Side-chain changes in a minibinder against a putative pre-16S rRNA nuclease

The starting design was a 65-residue minibinder of two helices joined by a loop, with its first helix lying across the target, a putative pre-16S rRNA nuclease from Balneola sp. (possibly one domain of it). All structures and binding effects described here were predicted by computation, and none was measured in a laboratory.

Target sequence: MAKTIFARTLRRCKVGGLSTVYFRYISVDIGQKRTGLAHTDLLRTIASPLETVFTSDLMPHLQELIGTGQYKGLVVGWPLETSGKEGASVGRVRSFIHQVEKQFPNLEIYKVDERYSSEEASSVMILSGLPKKKRQEKKRIDQIAAAIILQRFLDFNSH

Starting binder sequence: EDLRERLINLFLQHYLQKRSFARKIRRARARGRGEDDIAFLRRRFRIYTRNFERAIAELKRELRQ

Modelled complex:
């Protein structure tokens, strides 16, 4: 079994933001064209789908969300490979993380195993029993996958 | 708001909570926690499941209208 890739950071909280008790995590599941987003409640007990955006719009969209002051942590789905080598998709995620670190130096960033999150998201859609509308289904799968990734993080760090 | 989206979100929350409670129970047993602690976790999950079933039934009634 691969070792956990959570990069938990014990970082100081800056004065002027949300309290150390009431803040959310936000997660991203970065795809080539589309990125699914999810977030938690203010007590970080449950993950919920938020939205899907074009990946090219992700950074300005995050600026807007983080500007609300509600988020102190970003959970990023990490494409795991059995090799030690990084492919093109990992490079995109690494580049994104570097941009976030530069733009939001006080935002905590965590990496989470994203394997099978799209398959789990598809299963949730099937269990709901709703007729499929292909365009809306892809957006919902992206968001649900991001929520699954975020809940993995919450479950690992619960209590 | 889209009733379909609400239904999907209810199933997602149920799926996530079922996994979370299953994991909590496994951890409690691995740690040697007593049957009272495990029974507490099971009762919480049963209450959650009952609330989920009620929410689904209500939402499905709205969808038929």
């Amino acid at each position: 079994m691969a070792k956990t890739i959570f990069a938990r950071t014990l970082r100081r909280c800056k004065v002027g933001g949300l309290s150390t008790v009431y803040f959310r995590y936000i997660s991203v599941d970065i795809g080539q064209k589309r990125t699914g987003l999810a977030h938690t409640d203010l007590l970080r007990t449950i993950a919920s789908p938020l939205e899907t955006v074009f990946t090219s719009d992700l950074m300005p969209h995050l600026q807007e969300l983080i500007g609300t002051g509600q988020y102190k942590g970003l959970v990023v789905g990490w494409p795991l490979e059995t090799s030690g080598k990084e492919g093109a998709s990992v490079g995109r995620v690494r580049s994104f993380i570097h941009q976030v670190e530069k733009q939001f130096p006080n935002l905590e960033i965590y990496k989470v195993d994203e394997r099978y999150s799209s398959e789990e998201a598809s299963s949730v859609m099937i269990l709901s029993g709703l007729p499929k509308k292909k365009r809306q289904e892809k957006k919902r799968i992206d968001q649900i996958a991001a929520a699954i990734i975020l809940q993995r993080f919450l479950d690992f760090n619960s209590h | 708001e889209d009733l379909r989206e609400r239904l999907i979100n209810l199933f997602l929350q149920h799926y996530l909570q079922k996994r979370s409670f299953a994991r909590k129970i496994r951890r409690a047993r691995a740690r040697g926690r007593g049957e009272d602690d495990i029974a507490f976790l099971r009762r919480r999950f049963r209450i959650y499941t009952r609330n989920f079933e009620r929410a689904i039934a209500e939402l499905k009634r709205e969808l038929r209208q």

Binder residues Leu7, Ile8, Phe11, Leu12 and Leu16 met a largely nonpolar target surface that included Pro49, Val124, Leu127, Leu130, Ile144 and Ile148. The binder's Tyr15 and Arg19 engaged target Glu120, and its Arg23 and Arg27 reached target Asp155. Each variant was built on, and compared with, the best design so far, called the baseline. All changes were in the binder.

The first variant was Gln17Gly/Ile56Arg. Gln17, in the first helix, had grazed target Ile46, while Ile56, in the second, had no steady contact. Predicted binding was much stronger, and this became the baseline. Arg56 hydrogen-bonded to the backbone of target Leu127, and binder Leu59 came to rest on target Ser128. The long arginine may have anchored the second helix, although its effect was not separated from that of Gly17.

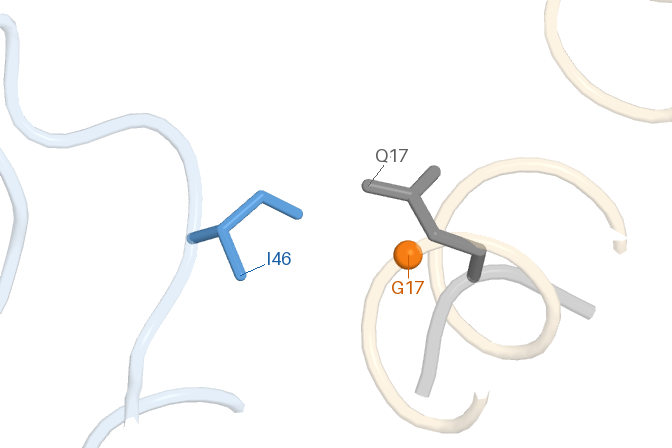
Gln17Gly near target Ile46, with the old side chain gray, the new one orange and target residues blue. Each close-up shows one of several predicted models, with close polar atoms joined by dashes; only those that persist from model to model count as bonds in the text.

In Leu16Phe/Lys24Ile/Lys60Leu, the replaced leucine had packed against target Ala47 and Gln151. Lys24 had brushed target Asp155, Ser158 and His159, and Lys60 target Leu127 and Ser128. Predicted binding fell sharply, and no reliable bound arrangement emerged. A rigid ring may have been too bulky at position 16, but the loss of the lysines could also have mattered.

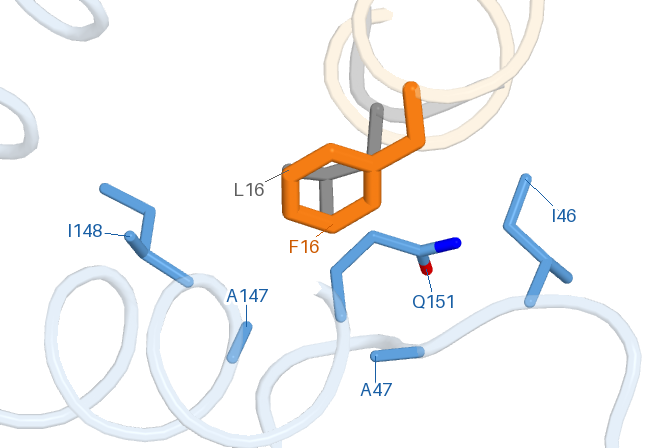
Leu16Phe among target Ile46, Ala47, Ala147, Ile148 and Gln151.

Leu12Asp/Tyr15Phe/Arg33Lys altered a leucine seated among target Pro49, Val124, Met125 and Ile144, a tyrosine bonded to target Glu120, and a loop arginine just reaching target His159. The variant was predicted to bind far more weakly and could not be placed with confidence. Asp12 was the likeliest cause, since burying a carboxylate among nonpolar groups strips away its water without supplying a partner.

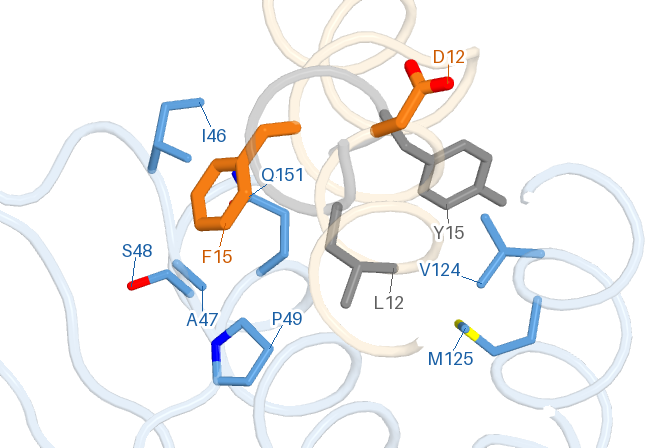
Leu12Asp/Tyr15Phe laid onto the baseline pose, with target residues including Pro49, Val124 and Met125.

Asn9Lys/Gln13His/Leu63Ala came next. Asn9 had lacked a steady partner, Gln13 had rested on target Ser48, and Leu63, near the end of the second helix, on target Leu130. Predicted binding was stronger, and all three changes were carried forward. His13 packed on target Ile46, and Lys9 remained free. Ala63 scarcely reached target Leu130, which binder Leu59 now covered, so the smaller residue may have let the second helix settle.

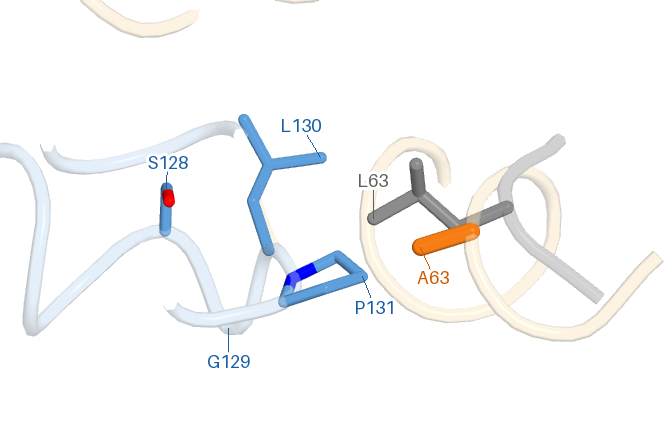
Leu63Ala beside target Ser128, Gly129, Leu130 and Pro131.

Before Ile8Leu/Tyr15Phe, Ile8 lay against target Leu130, and Tyr15 packed on target Val124 while hydrogen-bonding to Glu120. The changes weakened predicted binding. Leu8 additionally reached target Met125 and Arg140, and Phe15 stayed on Val124 but had no hydroxyl for Glu120. That missing group may have been the cost, though the new shape at position 8 could have contributed.

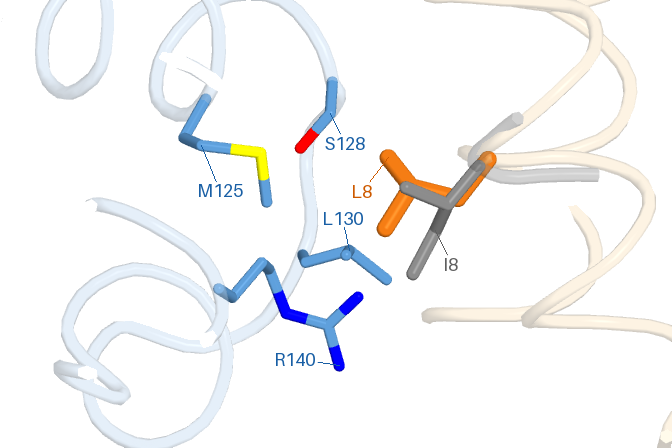
Ile8Leu with target Met125, Ser128, Leu130 and Arg140.

Phe11Val/Ser20Thr replaced a ring spread over target Val124, Leu127 and Ser128, and a serine hydrogen-bonded to target Asp155. Predicted binding was essentially unchanged, and the baseline was kept. The binder shifted, bringing Val11 onto target Ser128 and Leu130, and Thr20 onto target Ile46 and Gln151. Binder Tyr15 left Glu120 for target Leu127 and Ser128, so new packing apparently offset what was lost.

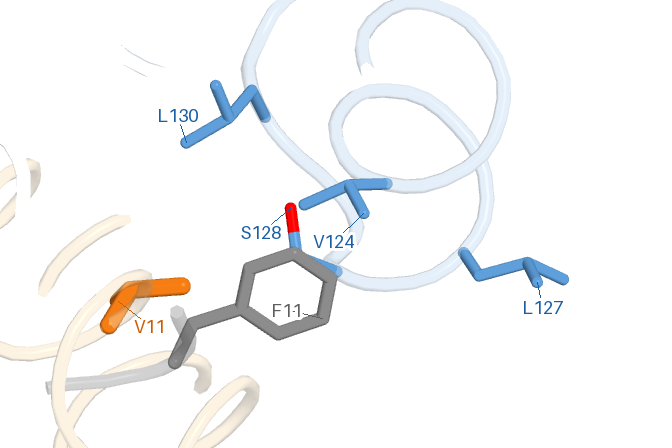
Phe11Val with target Val124, Leu127, Ser128 and Leu130.

In Arg4Met/Tyr15Asn, the arginine had packed on target Leu130, close to the like charge of Lys134, and the tyrosine had engaged target Glu120 and Val124. Weaker binding was predicted. Met4 still lay on Leu130, but Asn15 only skimmed target Val124 and Leu127, and binder Leu16 lost its packing on target Ala47 and Gln151. Asparagine was probably too short to replace the ring, and removing a possible repulsion at position 4 did not compensate.

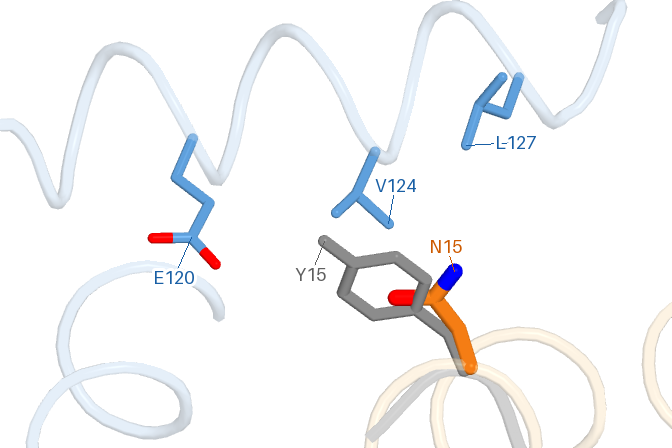
Tyr15Asn facing target Glu120, Val124 and Leu127.

Leu12Glu/Tyr48His/Leu59Glu involved both helices. Leu12 had contacted target Pro49, Val124 and Ile144, binder Tyr48 had contacted target Ile46, and Leu59 target Ser128 and Leu130. Predicted binding was much weaker, with no dependable model of the complex. Placing acids at two nonpolar packing sites was a plausible cause, consistent with the earlier Asp12 variant.

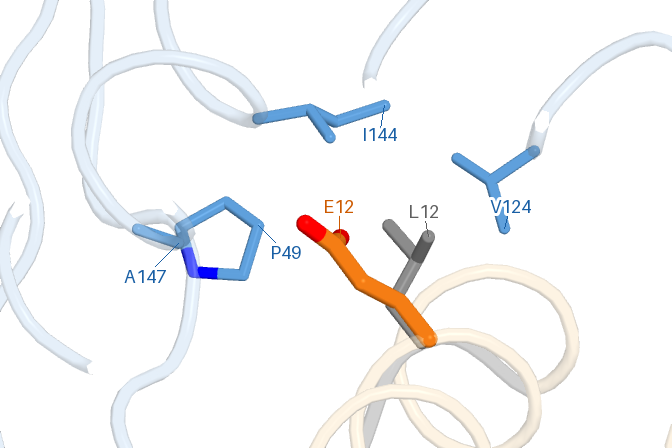
Leu12Glu laid onto the baseline pose, with target Pro49, Val124, Ile144 and Ala147.

Tyr15Met/Arg23His changed the tyrosine at target Glu120 and Val124 along with an arginine salt-bridged to target Asp155. This variant was predicted to bind more weakly. Met15 kept Val124 but not the hydrogen bond, and His23 touched Asp155 without an ion pair. Binder Phe11 also lost Val124, suggesting that the tyrosine had helped organize nearby packing.

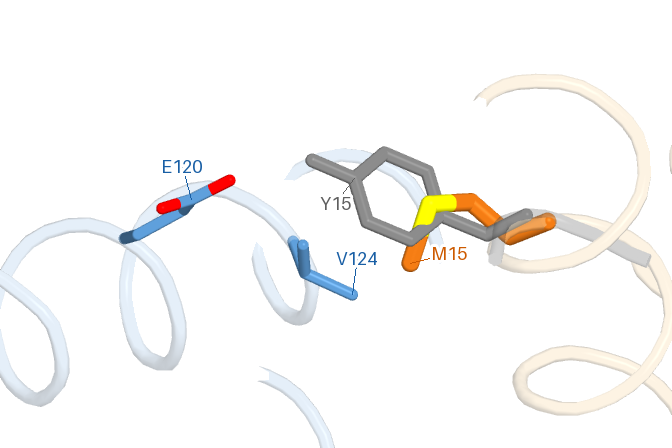
Tyr15Met beside target Glu120 and Val124.

Arg23Gln/Arg33Leu replaced the same partner of target Asp155 and the loop residue that grazed target His159. Predicted binding stayed about level, and the changes were not adopted. Gln23 hardly reached Asp155, and Leu33 had no steady contact. The salt bridge seemed dispensable, perhaps because binder Ser20 and Lys24 also served that aspartate. This pointed to Met15 as the likelier liability in the preceding variant.

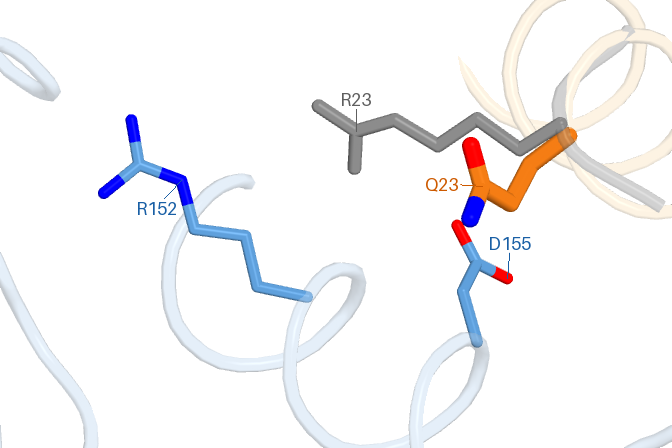
Arg23Gln near target Arg152 and Asp155.

In Glu5Met/Leu12Phe/Leu59Phe, Glu5 had formed a salt bridge with target Arg140. Leu12 had sat among target Pro49, Val124 and Ile144, and Leu59 on target Ser128 and Leu130. A large drop in predicted binding followed. Both rings kept the leucines' partners, Phe12 added target Met125, and Met5 packed on target Arg140 and Gln143. However, the Glu5 salt bridge was gone, as was that between binder Lys24 and target Asp155. The rings may have been too large to seat well.

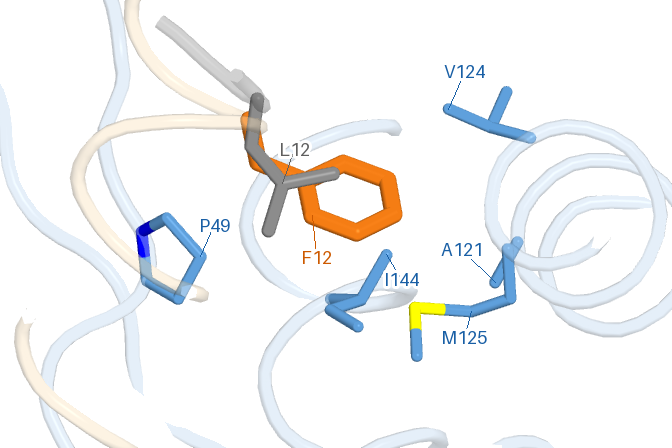
Leu12Phe among target Pro49, Ala121, Val124, Met125 and Ile144.

Phe11Thr/Arg56Trp exchanged the ring on target Val124, Leu127 and Ser128 and the arginine bonded to the Leu127 backbone. Predicted binding was far weaker. In a shifted pose, Thr11 packed only on target Leu130, Trp56 bonded to the backbone of target Ser128 and Gly129, and binder Leu16 left target Ala47 and Gln151. Because the similarly sized Val11 had been tolerated, threonine's polarity or the replacement of Arg56 seemed more likely responsible than size at position 11.

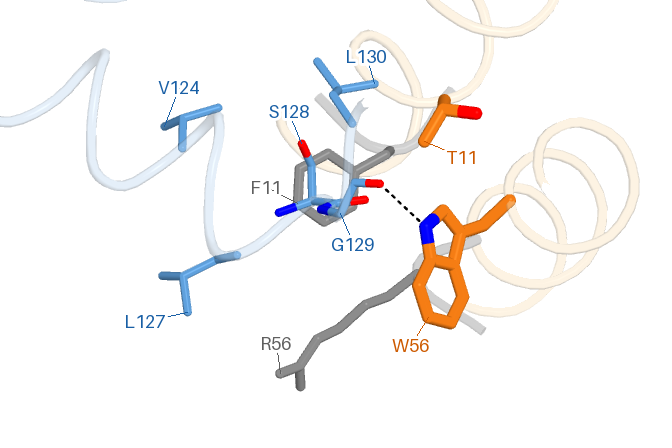
Phe11Thr/Arg56Trp along target Val124, Leu127, Ser128, Gly129 and Leu130.

Leu12Trp/Leu16Val altered leucines one turn apart, the first on target Pro49, Val124 and Ile144, the second on target Ala47 and Gln151. The model predicted much weaker binding. Trp12 extended to target Ala147 and Ile148 and bonded to the Ala47 backbone, while Val16 packed on target Ile46 and Gln151. Binder Tyr15 and Ser20 lost their hydrogen bonds to target Glu120 and Asp155, respectively. The indole may have wedged the helix out of position despite its broader contact.

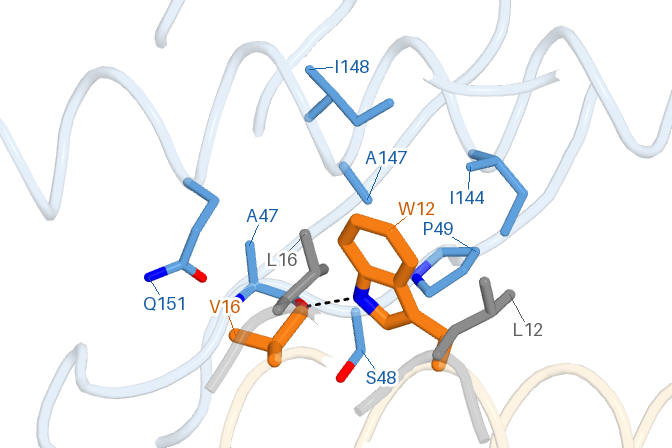
Leu12Trp/Leu16Val with target residues including Ala47, Pro49, Ile144, Ile148 and Gln151.

For Phe11Leu/Tyr48Phe/Ala63Arg, the original contacts were Phe11 with target Val124, Leu127 and Ser128, binder Tyr48 with target Ile46, and Ala63, faintly, with target Leu130 and Pro131. Predicted binding declined. Leu11 retained only Ser128, Phe48 hardly met Ile46, and Arg63 merely brushed target Gly129 and Pro131. Binder Leu59 also lost Leu130, so thinner packing at several sites probably added up.

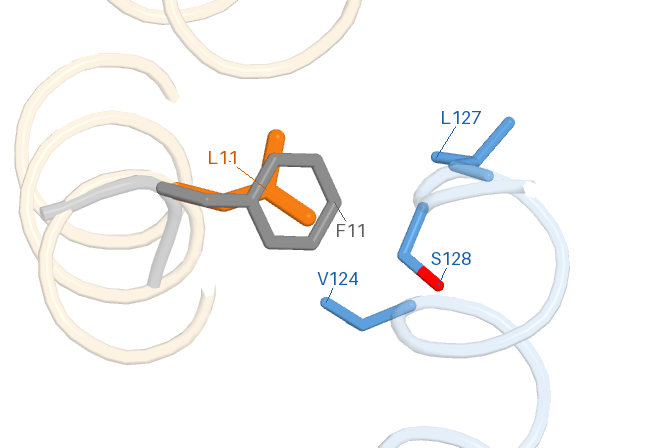
Phe11Leu next to target Val124, Leu127 and Ser128.

Arg19Asn/Leu59Phe replaced an arginine salt-bridged to target Glu120, though near the like charge of Arg152, and the leucine on target Ser128 and Leu130. Predicted binding became much weaker. Asn19 scarcely reached Glu120, and Phe59 kept only Ser128. The lost ion pair was a plausible cause, but Phe59 had appeared in another much weaker prediction and could have been equally responsible.

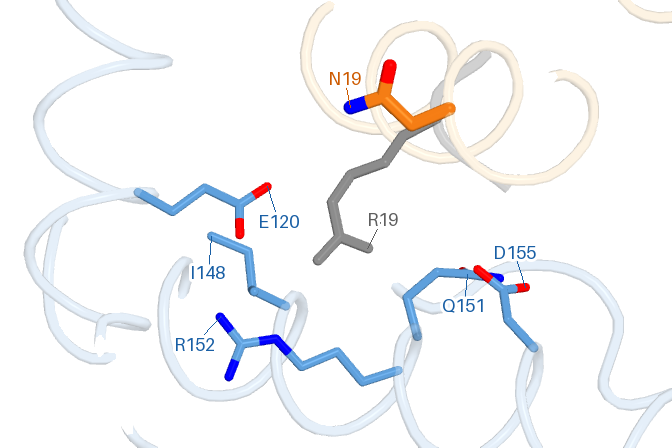
Arg19Asn with target Glu120, Ile148, Gln151, Arg152 and Asp155.

Phe11Leu/Arg19Gln/Leu59Gln combined changes to the ring over target Val124, Leu127 and Ser128, the arginine at target Glu120, and the leucine on target Ser128 and Leu130. Binding was predicted to be far weaker. The binder shifted, with Leu11 on Ser128 and Leu130, Gln59 on target Pro131, and Gln19 without a steady partner. Binder Tyr15 also let go of Glu120. Neutral, polar glutamine apparently supplied neither the charge at position 19 nor the nonpolar surface at 59.

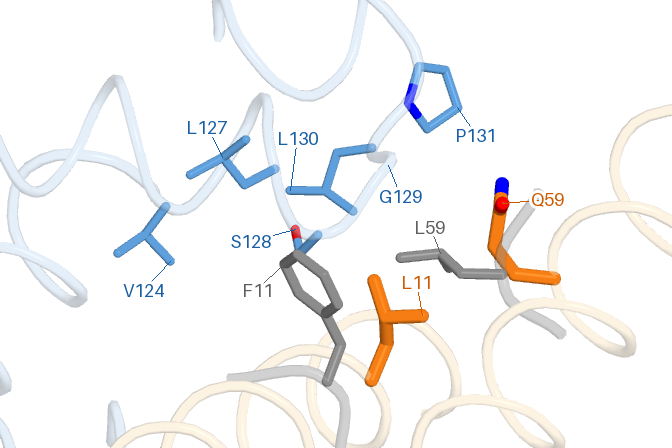
Phe11Leu/Leu59Gln along target Val124 and Leu127 through Pro131.

Ser20Pro/Leu59Pro changed one residue in each helix, the serine bonded to target Asp155 and the leucine against target Ser128 and Leu130. Predicted binding dropped steeply, and the binder could not be positioned reliably. Proline lacks the backbone amide hydrogen that a helix needs, so the fold itself may have been distorted.

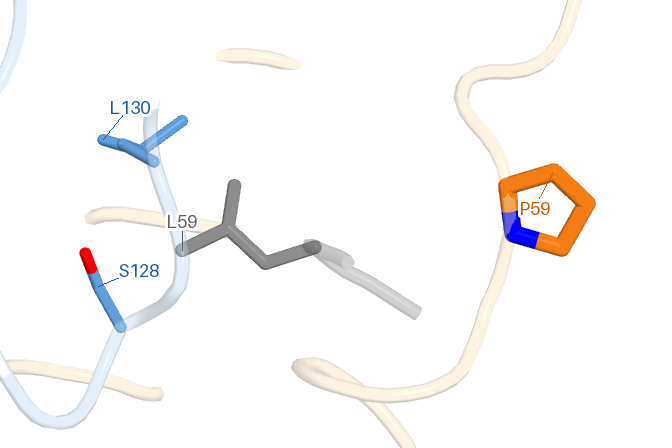
Leu59Pro laid onto the baseline pose, beside target Ser128 and Leu130.

In Arg4Met/Ile8Gln, both original residues had packed on target Leu130, with Arg4 also near target Lys134. The result was weaker predicted binding. Met4 now only grazed Leu130, whereas Gln8 packed on it and hydrogen-bonded to target Arg140. Binder Lys24 lost its salt bridge to target Asp155. The new hydrogen bond may not have repaid the loss of nonpolar cover over Leu130.

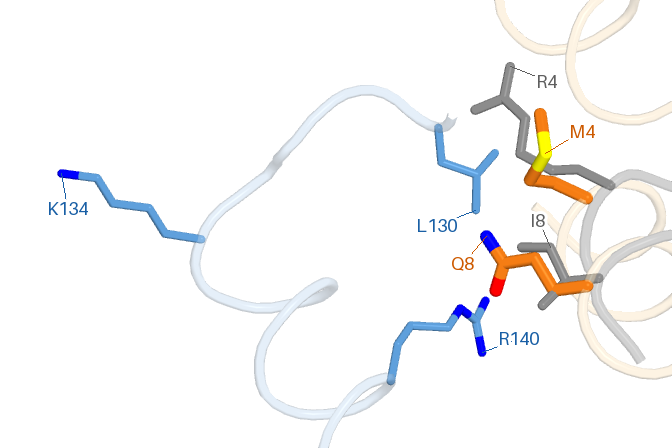
Arg4Met/Ile8Gln with target Leu130, Lys134 and Arg140.

Leu12Val/Lys60Ile replaced the leucine among target Pro49, Val124 and Ile144 and a second-helix lysine lying on target Gly129. Predicted binding was stronger, and the variant became the baseline. Val12 kept Pro49 and Ile144, Ile60 stayed on Gly129, and binder Ile8 and Lys9 gained packing on target Met125 and Pro49, respectively. The smaller valine may have let the helix sit closer, although Ile60 could share the credit. Binder Tyr15 lost its hydrogen bond to target Glu120, so that bond was evidently not essential.

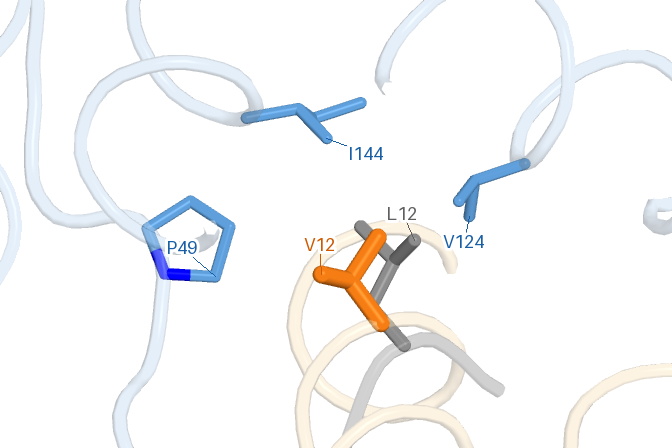
Leu12Val with target Pro49, Val124 and Ile144.

This was the best design overall, with a confidently modelled interface and much stronger predicted binding than the start. It carried Asn9Lys/Leu12Val/Gln13His/Gln17Gly/Ile56Arg/Lys60Ile/Leu63Ala.

Final binder sequence: EDLRERLIKLFVHHYLGKRSFARKIRRARARGRGEDDIAFLRRRFRIYTRNFERARAELIREARQ

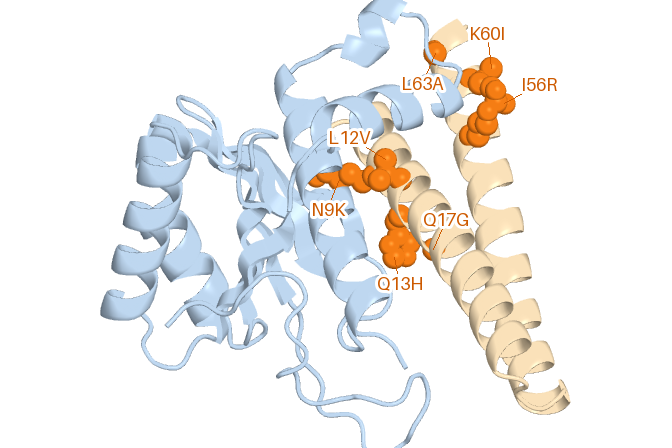
The final complex, with the target pale blue, the binder pale orange and side chains that differ from the start as orange spheres.

Since changes were always made in combination, the preferences of single positions remained inferences. The predictions favored a nonpolar core on the binder's first helix: a modest aliphatic residue, valine or leucine, at position 12 against target Pro49 and Ile144, Ile8 over target Met125 and Leu130, and Leu16 at target Ala47 and Gln151. They favored Phe11 and Tyr15 over target Val124 and Leu127, although a Val11 variant was tolerated. On the second helix they favored Leu59 on target Leu130, with Arg56 bonded to the target Leu127 backbone and Ile60 on target Gly129.

Around this core, the favored design paired binder Arg19 with target Glu120 and binder Glu5 with target Arg140, set His13 against target Ile46, Ala47 and Ser48, and gathered polar and basic residues at target Asp155, where Arg23 appeared replaceable. The predictions argued against acids or large rings at position 12, acidic, polar or aromatic residues at 59, replacing Tyr15 or Arg19, and proline within the helices. They rewarded side chains that fitted the available space over those that simply touched more of the target.